Mutating a minibinder against sigma-54

The target is the bacterial RNA polymerase subunit sigma-54.

Target sequence: MRIPLEVTFRHMEPSAAAEARIAEKVAKLEQFFSQLTRCHVIVEAPHEHNRQGKLFQVSIDLTVPGGELLVTRGHNHQSHAHEDLYVAIRDAFDAAKRRLEDYARQQRGDVKQHAQPQVGARVDELEPE

Starting binder: NYNFFPFIPSPRYRYLLRKIKIGAREVAESYYKRMKKKYEKKGDKRKLRIIKIIKEKALYEINRARDSDEIDIILDKMFALIN

Structure prediction before any mutation:
């Protein structure tokens, strides 16, 4: 893996297994999309003030030319913590790959079809607020 | 030594994969225990035997997996077959 990767765990102890799996998945994203320059992954365990049904949440912040792509996925079940975290990580990285595919496709299309210079700004469609 | 995922795995990658497999086996065991409780409450003795076999096969396959993508496929199959 050539790019800087930071993994942050919130409301839980760091997990060496999760870190290793995340590192491998980021390295594969980098092979897929060589313009990726930085990645920050936030793993948040459920906590009592979370109104989203006590979710594990995994957020992936990908730095690309033109800005940042943010992906967030959660897993909302009363299952064992290891299973919920596993599914949340998998889902977040599946979504990150799809977002990078879309970003790459729009870079090609925006040259021909569109006067919009800011392909990364389509991430704004995911702004929750 | 930059090649993180070579065609022939480096010693460093094999160490990383070992950590990933520990976590994957914990996930498989956790899911099995939850579903075992579910089918114990239903009194479904046939299903209890079947899900144990599926879990043991998943653990065997995880031990032989070559990367996390293979592990994801193994666990997704286990989740679908046991559910």

All structures and binding outcomes here are predicted by computer, not measured.

1. What happens when the binder takes the mutations Y2→K, K19→R and D67→Q? It scores below the starting design. Loop position 2 has no stable contact either way, and R19, like the lysine, lies against target A20. Q67 gives up a salt bridge to target K28, while binder Y13 and the S68 backbone lose hydrogen bonds to target E24. The weakened hold on E24 may contribute. All three mutations are dropped, since only a set that comes out ahead is carried forward.

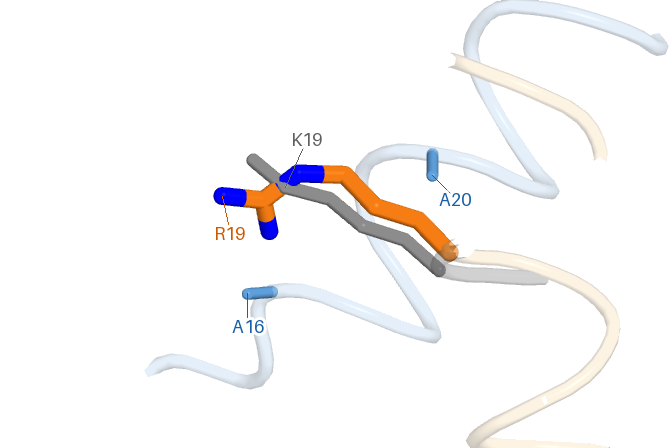
K19→R beside target A16 and A20, with the old side chain gray, the new one orange and target residues blue. The close-ups each come from a single predicted structure, whose polar contacts are dashed; the description keeps to bonds found in a majority of the models.

2. How do Y2→I, F5→D and D72→F fare? They are predicted to be severely damaging. In binder helix 4, D72 forms salt bridges with target R21 and K25 and a hydrogen bond to target Y86. Phenylalanine can make none of these, a likely cause, although the variant gives no reliable pose to inspect.

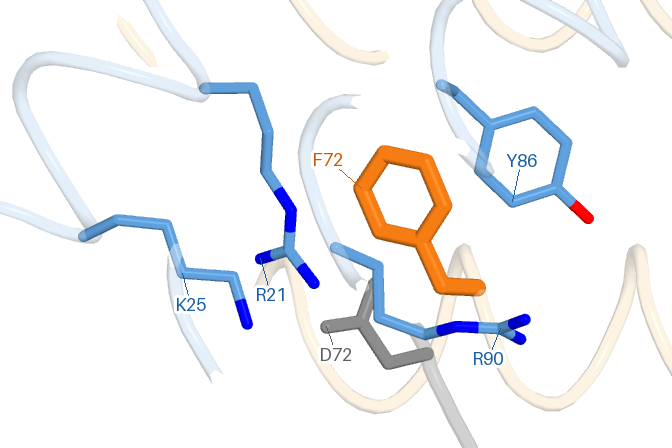
D72→F with target R21, K25, Y86 and R90.

3. What about F5→Y, S30→K and R34→K? This variant comes out far behind in the prediction. Y5 settles against target Q31, but neither lysine in helix 2 holds a contact, the R34 salt bridge to target E83 disappears, and the binder shifts. Lysine keeps the charge but may lack the reach and hydrogen-bonding geometry of arginine.

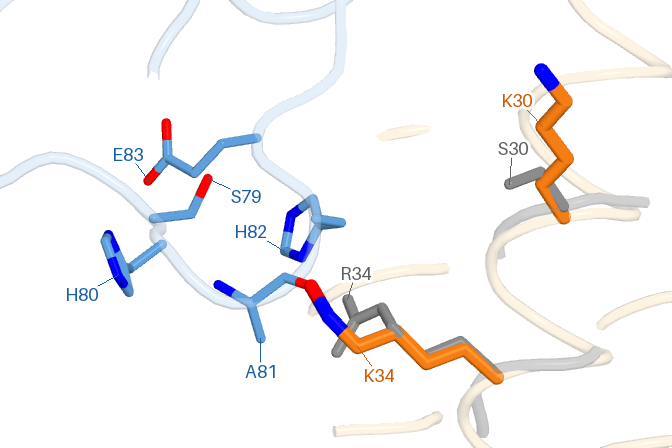
R34→K and S30→K beside target residues S79 to E83.

4. Where do F5→Q, S30→T and S68→D leave the design? It scores far below the start. Q5 makes no lasting contact, and T30 gains a hydrogen bond to target H82. In helix 4, D68 forms salt bridges with target K25 and K28, but replaces serine's hydrogen bonds to target E24 with a nearby like charge, a trade that may be unfavorable.

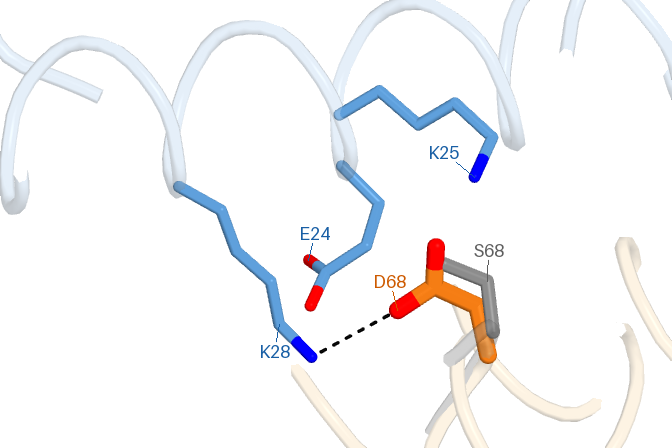
S68→D with target E24, K25 and K28.

5. Do S30→K, Y31→F and D67→N help or hurt? They are predicted to be damaging. The pose moves, K30 finds no partner, and F31 loses tyrosine's packing against target E83, hinting that the hydroxyl suits this polar spot. Neutral N67 only grazes target E24 instead of pairing with target K28.

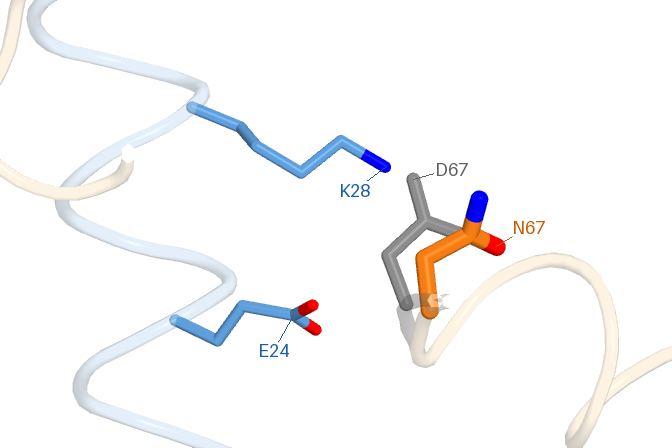
D67→N with target E24 and K28.

6. What follows from P9→K, K57→R and L75→I? The variant scores above the start and becomes the best design so far. Positions 9 and 57 have no persistent target contact before or after, and I75 rests on target Y86 as leucine does. Binder F4 newly meets target Q31, perhaps because replacing proline adjusts helix 1, but the contacts do not show which mutation helps.

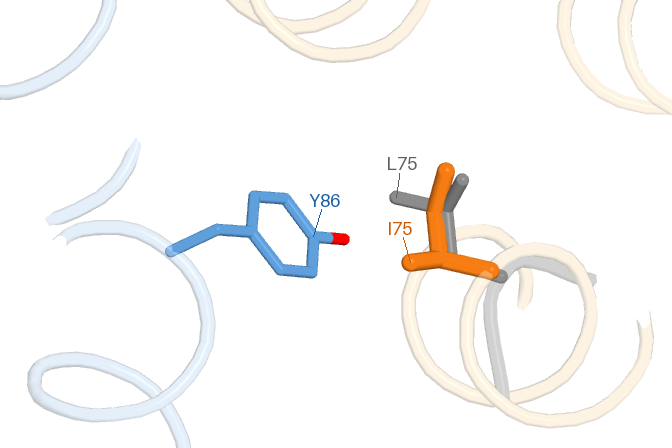
L75→I beside target Y86.

7. With those three kept, what do Y31→V, R34→T and D76→Q do? They come out behind in the prediction. The shorter V31 and T34 no longer reach target E83, though T34 still touches target H80. Q76 reduces a salt bridge with target R90 to a hydrogen bond, and binder V27 leaves target E83 and Y86. Losing these charge pairs probably matters.

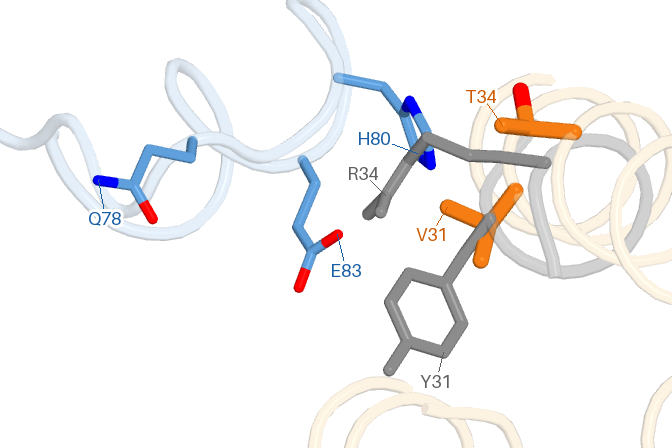
R34→T and Y31→V with target Q78, H80 and E83.

8. How does the binder respond to F7→H, I8→V and I20→V? They are predicted to be tolerated, scoring about level, and are not kept. In helix 2, V20 retains isoleucine's packing on target A20, R21 and E24, so a slightly smaller branched side chain seems adequate. H7 holds no contact, and in the shifted pose V8 meets target Q31 while binder F4 leaves it.

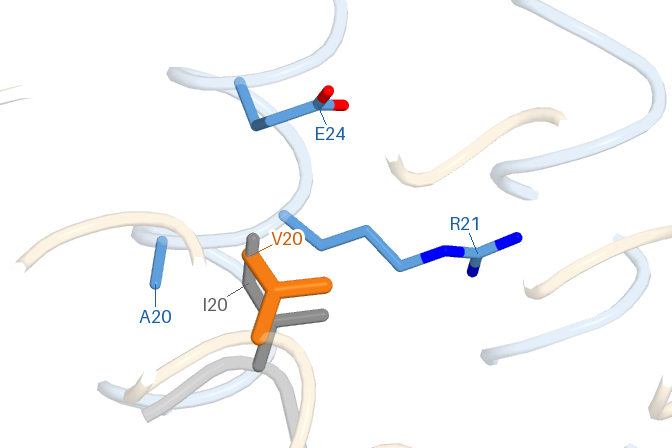
I20→V with target A20, R21 and E24.

9. And I20→A, E56→L and I75→L? This set scores below the best design so far. Alanine at binder position 20 touches only target R21, losing target A20 and E24, which suggests it is too small. Position 56 remains without a stable contact, and L75 still meets target Y86, but that reversal of a round 6 mutation could share the blame.

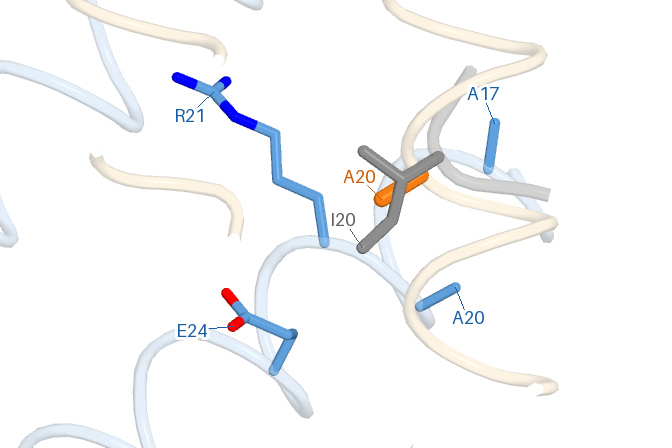
I20→A with target A17, A20, R21 and E24.

10. What is the effect of Y31→H, R34→Y and S68→E? They are predicted to be damaging. H31 hydrogen-bonds to target E83, but Y34 cannot replace arginine's salt bridge there. E68 pairs with target R21 and K25, while the hydrogen bonds from binder S68 and Y13 to target E24 vanish. The new charge pairs apparently do not repay the losses.

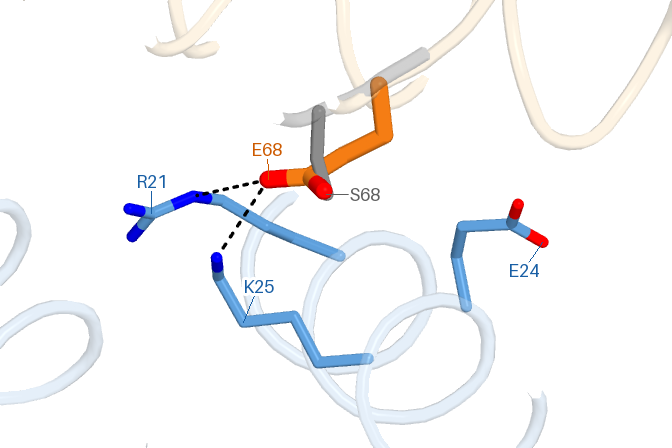
S68→E with target R21, E24 and K25.

11. How do the bulkier side chains of V27→Y, S30→L and I75→Y fare? They come out behind in the prediction. Y27 keeps target Y86 but exchanges target H82 and E83 for L85, L30 loses target H82, and Y75 adds target D84 and V87. The binder shifts and its Y31 leaves target E83, so the extra bulk seems to displace helix 2.

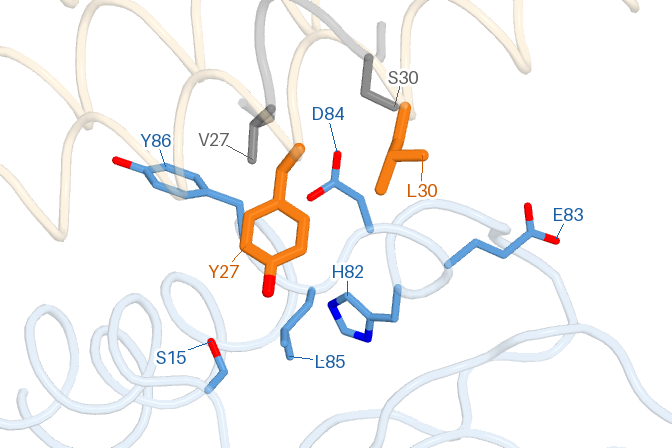
V27→Y and S30→L with target S15 and H82 to Y86.

12. What comes of V27→I, Y31→R and S68→D? The result scores far below the best design so far. I27 loses target E83, and R31 trades a backbone hydrogen bond with that residue for a salt bridge. D68 pairs with target R21 and K25 but no longer hydrogen-bonds to target E24. As in round 4, added salt bridges may be poor substitutes for the original hydrogen bonds.

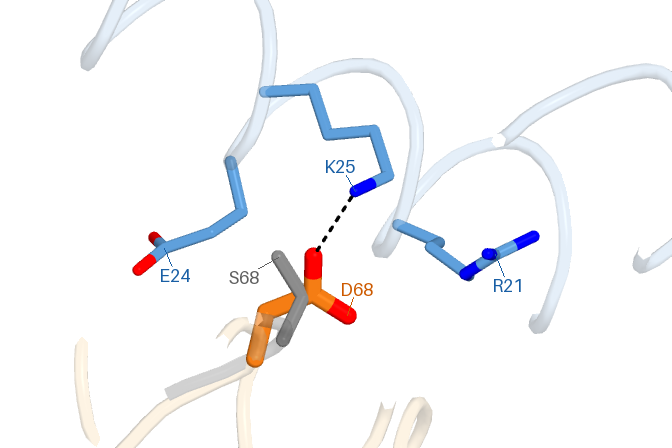
S68→D with target R21, E24 and K25.

13. Where do S30→A, R34→Y and D76→P land? They come out far behind in the prediction. A30 still touches target H82, but Y34 and P76 forfeit the salt bridges to target E83 and R90, and binder V27 slips off target E83 and Y86. Proline, lacking a backbone NH, may also distort helix 4.

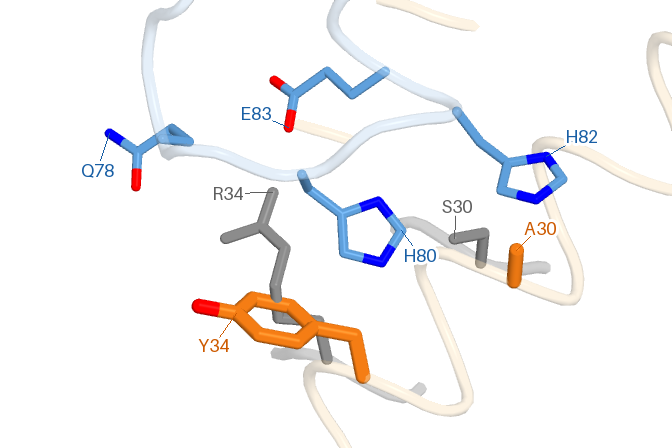
R34→Y and S30→A with target Q78, H80, H82 and E83.

14. What do F4→T, K19→V and I71→D bring? They are predicted to be severely damaging. Beforehand, F4 lies on target Q31, K19 lies on target A20, and I71 just brushes target Y86. No dependable pose emerges afterward, so the cause is uncertain, though a charge in place of hydrophobic I71 might disturb the binder's own packing.

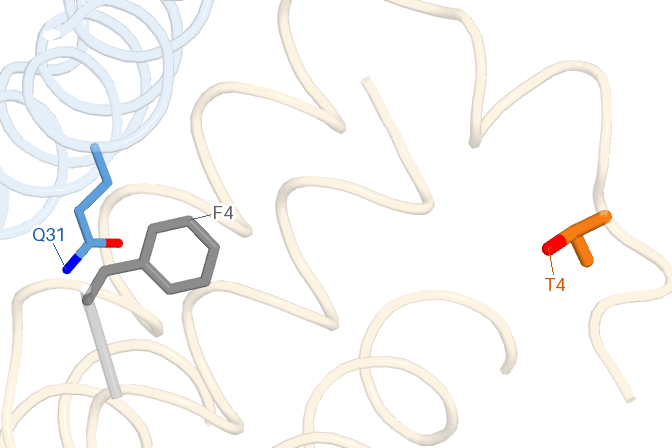
F4→T near target Q31, with the variant laid onto the earlier design's pose.

15. How about Y13→G, L16→Q and D76→V? The variant scores below the best design so far. Glycine removes tyrosine's packing and hydrogen bond with target E24. Q16 only skims target A20, where leucine covers both A20 and E24, and V76 touches target R90 without a salt bridge. The pose shifts, and any of these losses could contribute.

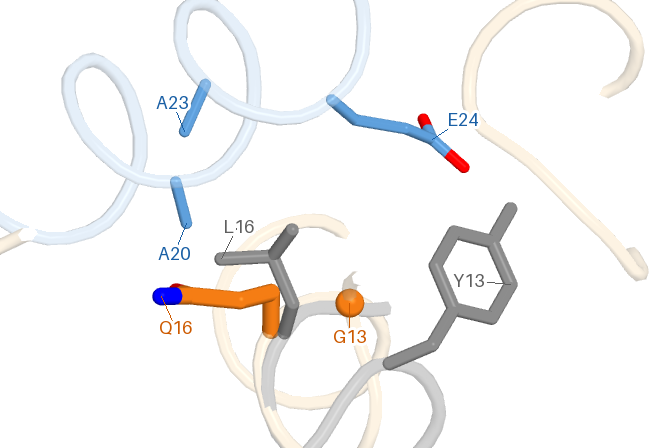
L16→Q and Y13→G with target A20, A23 and E24.

16. What happens with Y2→F, I50→K and D67→R? They are predicted to be advantageous, and all are carried forward. Where tyrosine has no stable contact, F2 nestles against target M1, A27, E30 and Q31, plausibly because a ring without a hydroxyl is easier to bury. Neither K50 nor R67 holds a target contact, and binder S68 now packs on target E24 instead of hydrogen-bonding. The D67 salt bridge to target K28 is therefore dispensable here. F2 is the likeliest contributor, though it is not tested alone.

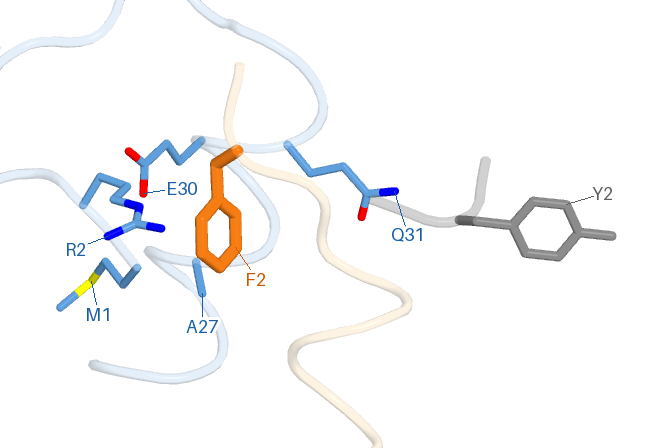
Y2→F with target M1, R2, A27, E30 and Q31, with the old binder laid onto the new pose.

17. From there, how do F2→Y, K19→R and S68→D compare? They come out behind in the prediction. Y2 loses the patch that phenylalanine covers, consistent with round 16, while R19 adds target A16 to its contact with A20. D68 pairs with target K28 as binder D69 loses that bridge, and it puts a like charge near target E24, so position 2 may not be solely responsible.

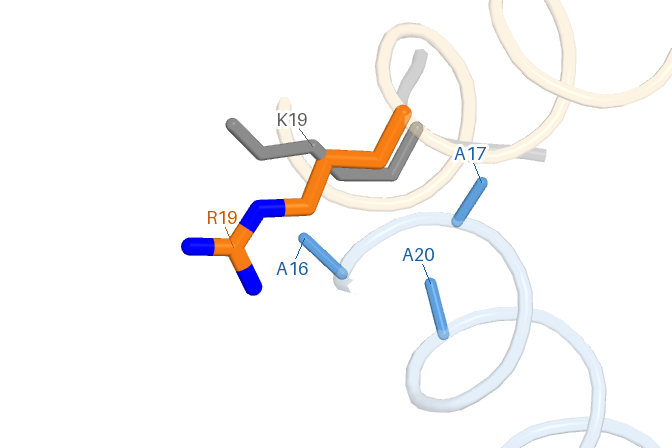
K19→R with target A16, A17 and A20.

The best design overall comes from round 16. It scores above the start, has a confidently predicted interface, and carries Y2→F, P9→K, I50→K, K57→R, D67→R and L75→I.

Final binder: NFNFFPFIKSPRYRYLLRKIKIGAREVAESYYKRMKKKYEKKGDKRKLRKIKIIKERALYEINRARRSDEIDIIIDKMFALIN

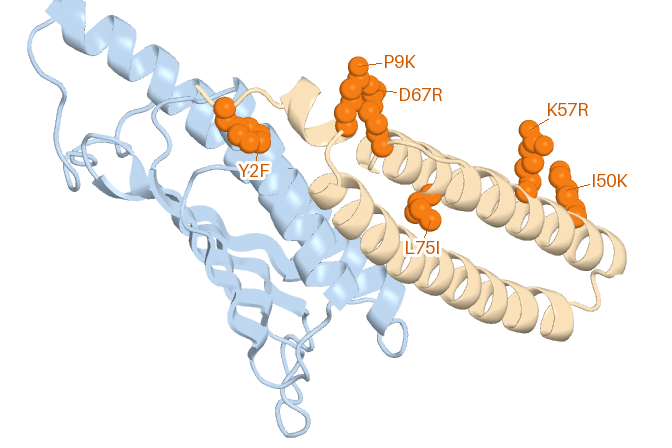
The final complex, with the target pale blue, the binder pale orange and side chains that differ from the start as orange spheres.

What does this target want from a binder? Mutations come in groups, so preferences at single positions are inferences. The predictions favor phenylalanines at binder positions 2 and 4 against target A27 and Q31. In helix 2, they favor Y13 hydrogen-bonding to target E24, and hydrophobic side chains at 16 and 20 over target A20, with at least valine's bulk at 20. Further along, a compact V27, a small residue at 30, Y31 and R34 suit the target stretch from H80 to Y86, with arginine pairing with target E83. In helix 4, they favor a small, neutral S68, an aliphatic residue at 75 on target Y86, and acids facing the target's basic residues: D69 for K28, D72 for R21 and K25, and D76 for R90.

The predictions disfavor variants with an acid at binder position 68 or 71, added bulk at 27 and 30, a replacement for R34, D72 or D76, or proline within helix 4. Extra salt bridges alone do not assure stronger predicted binding when they displace existing packing and hydrogen bonds.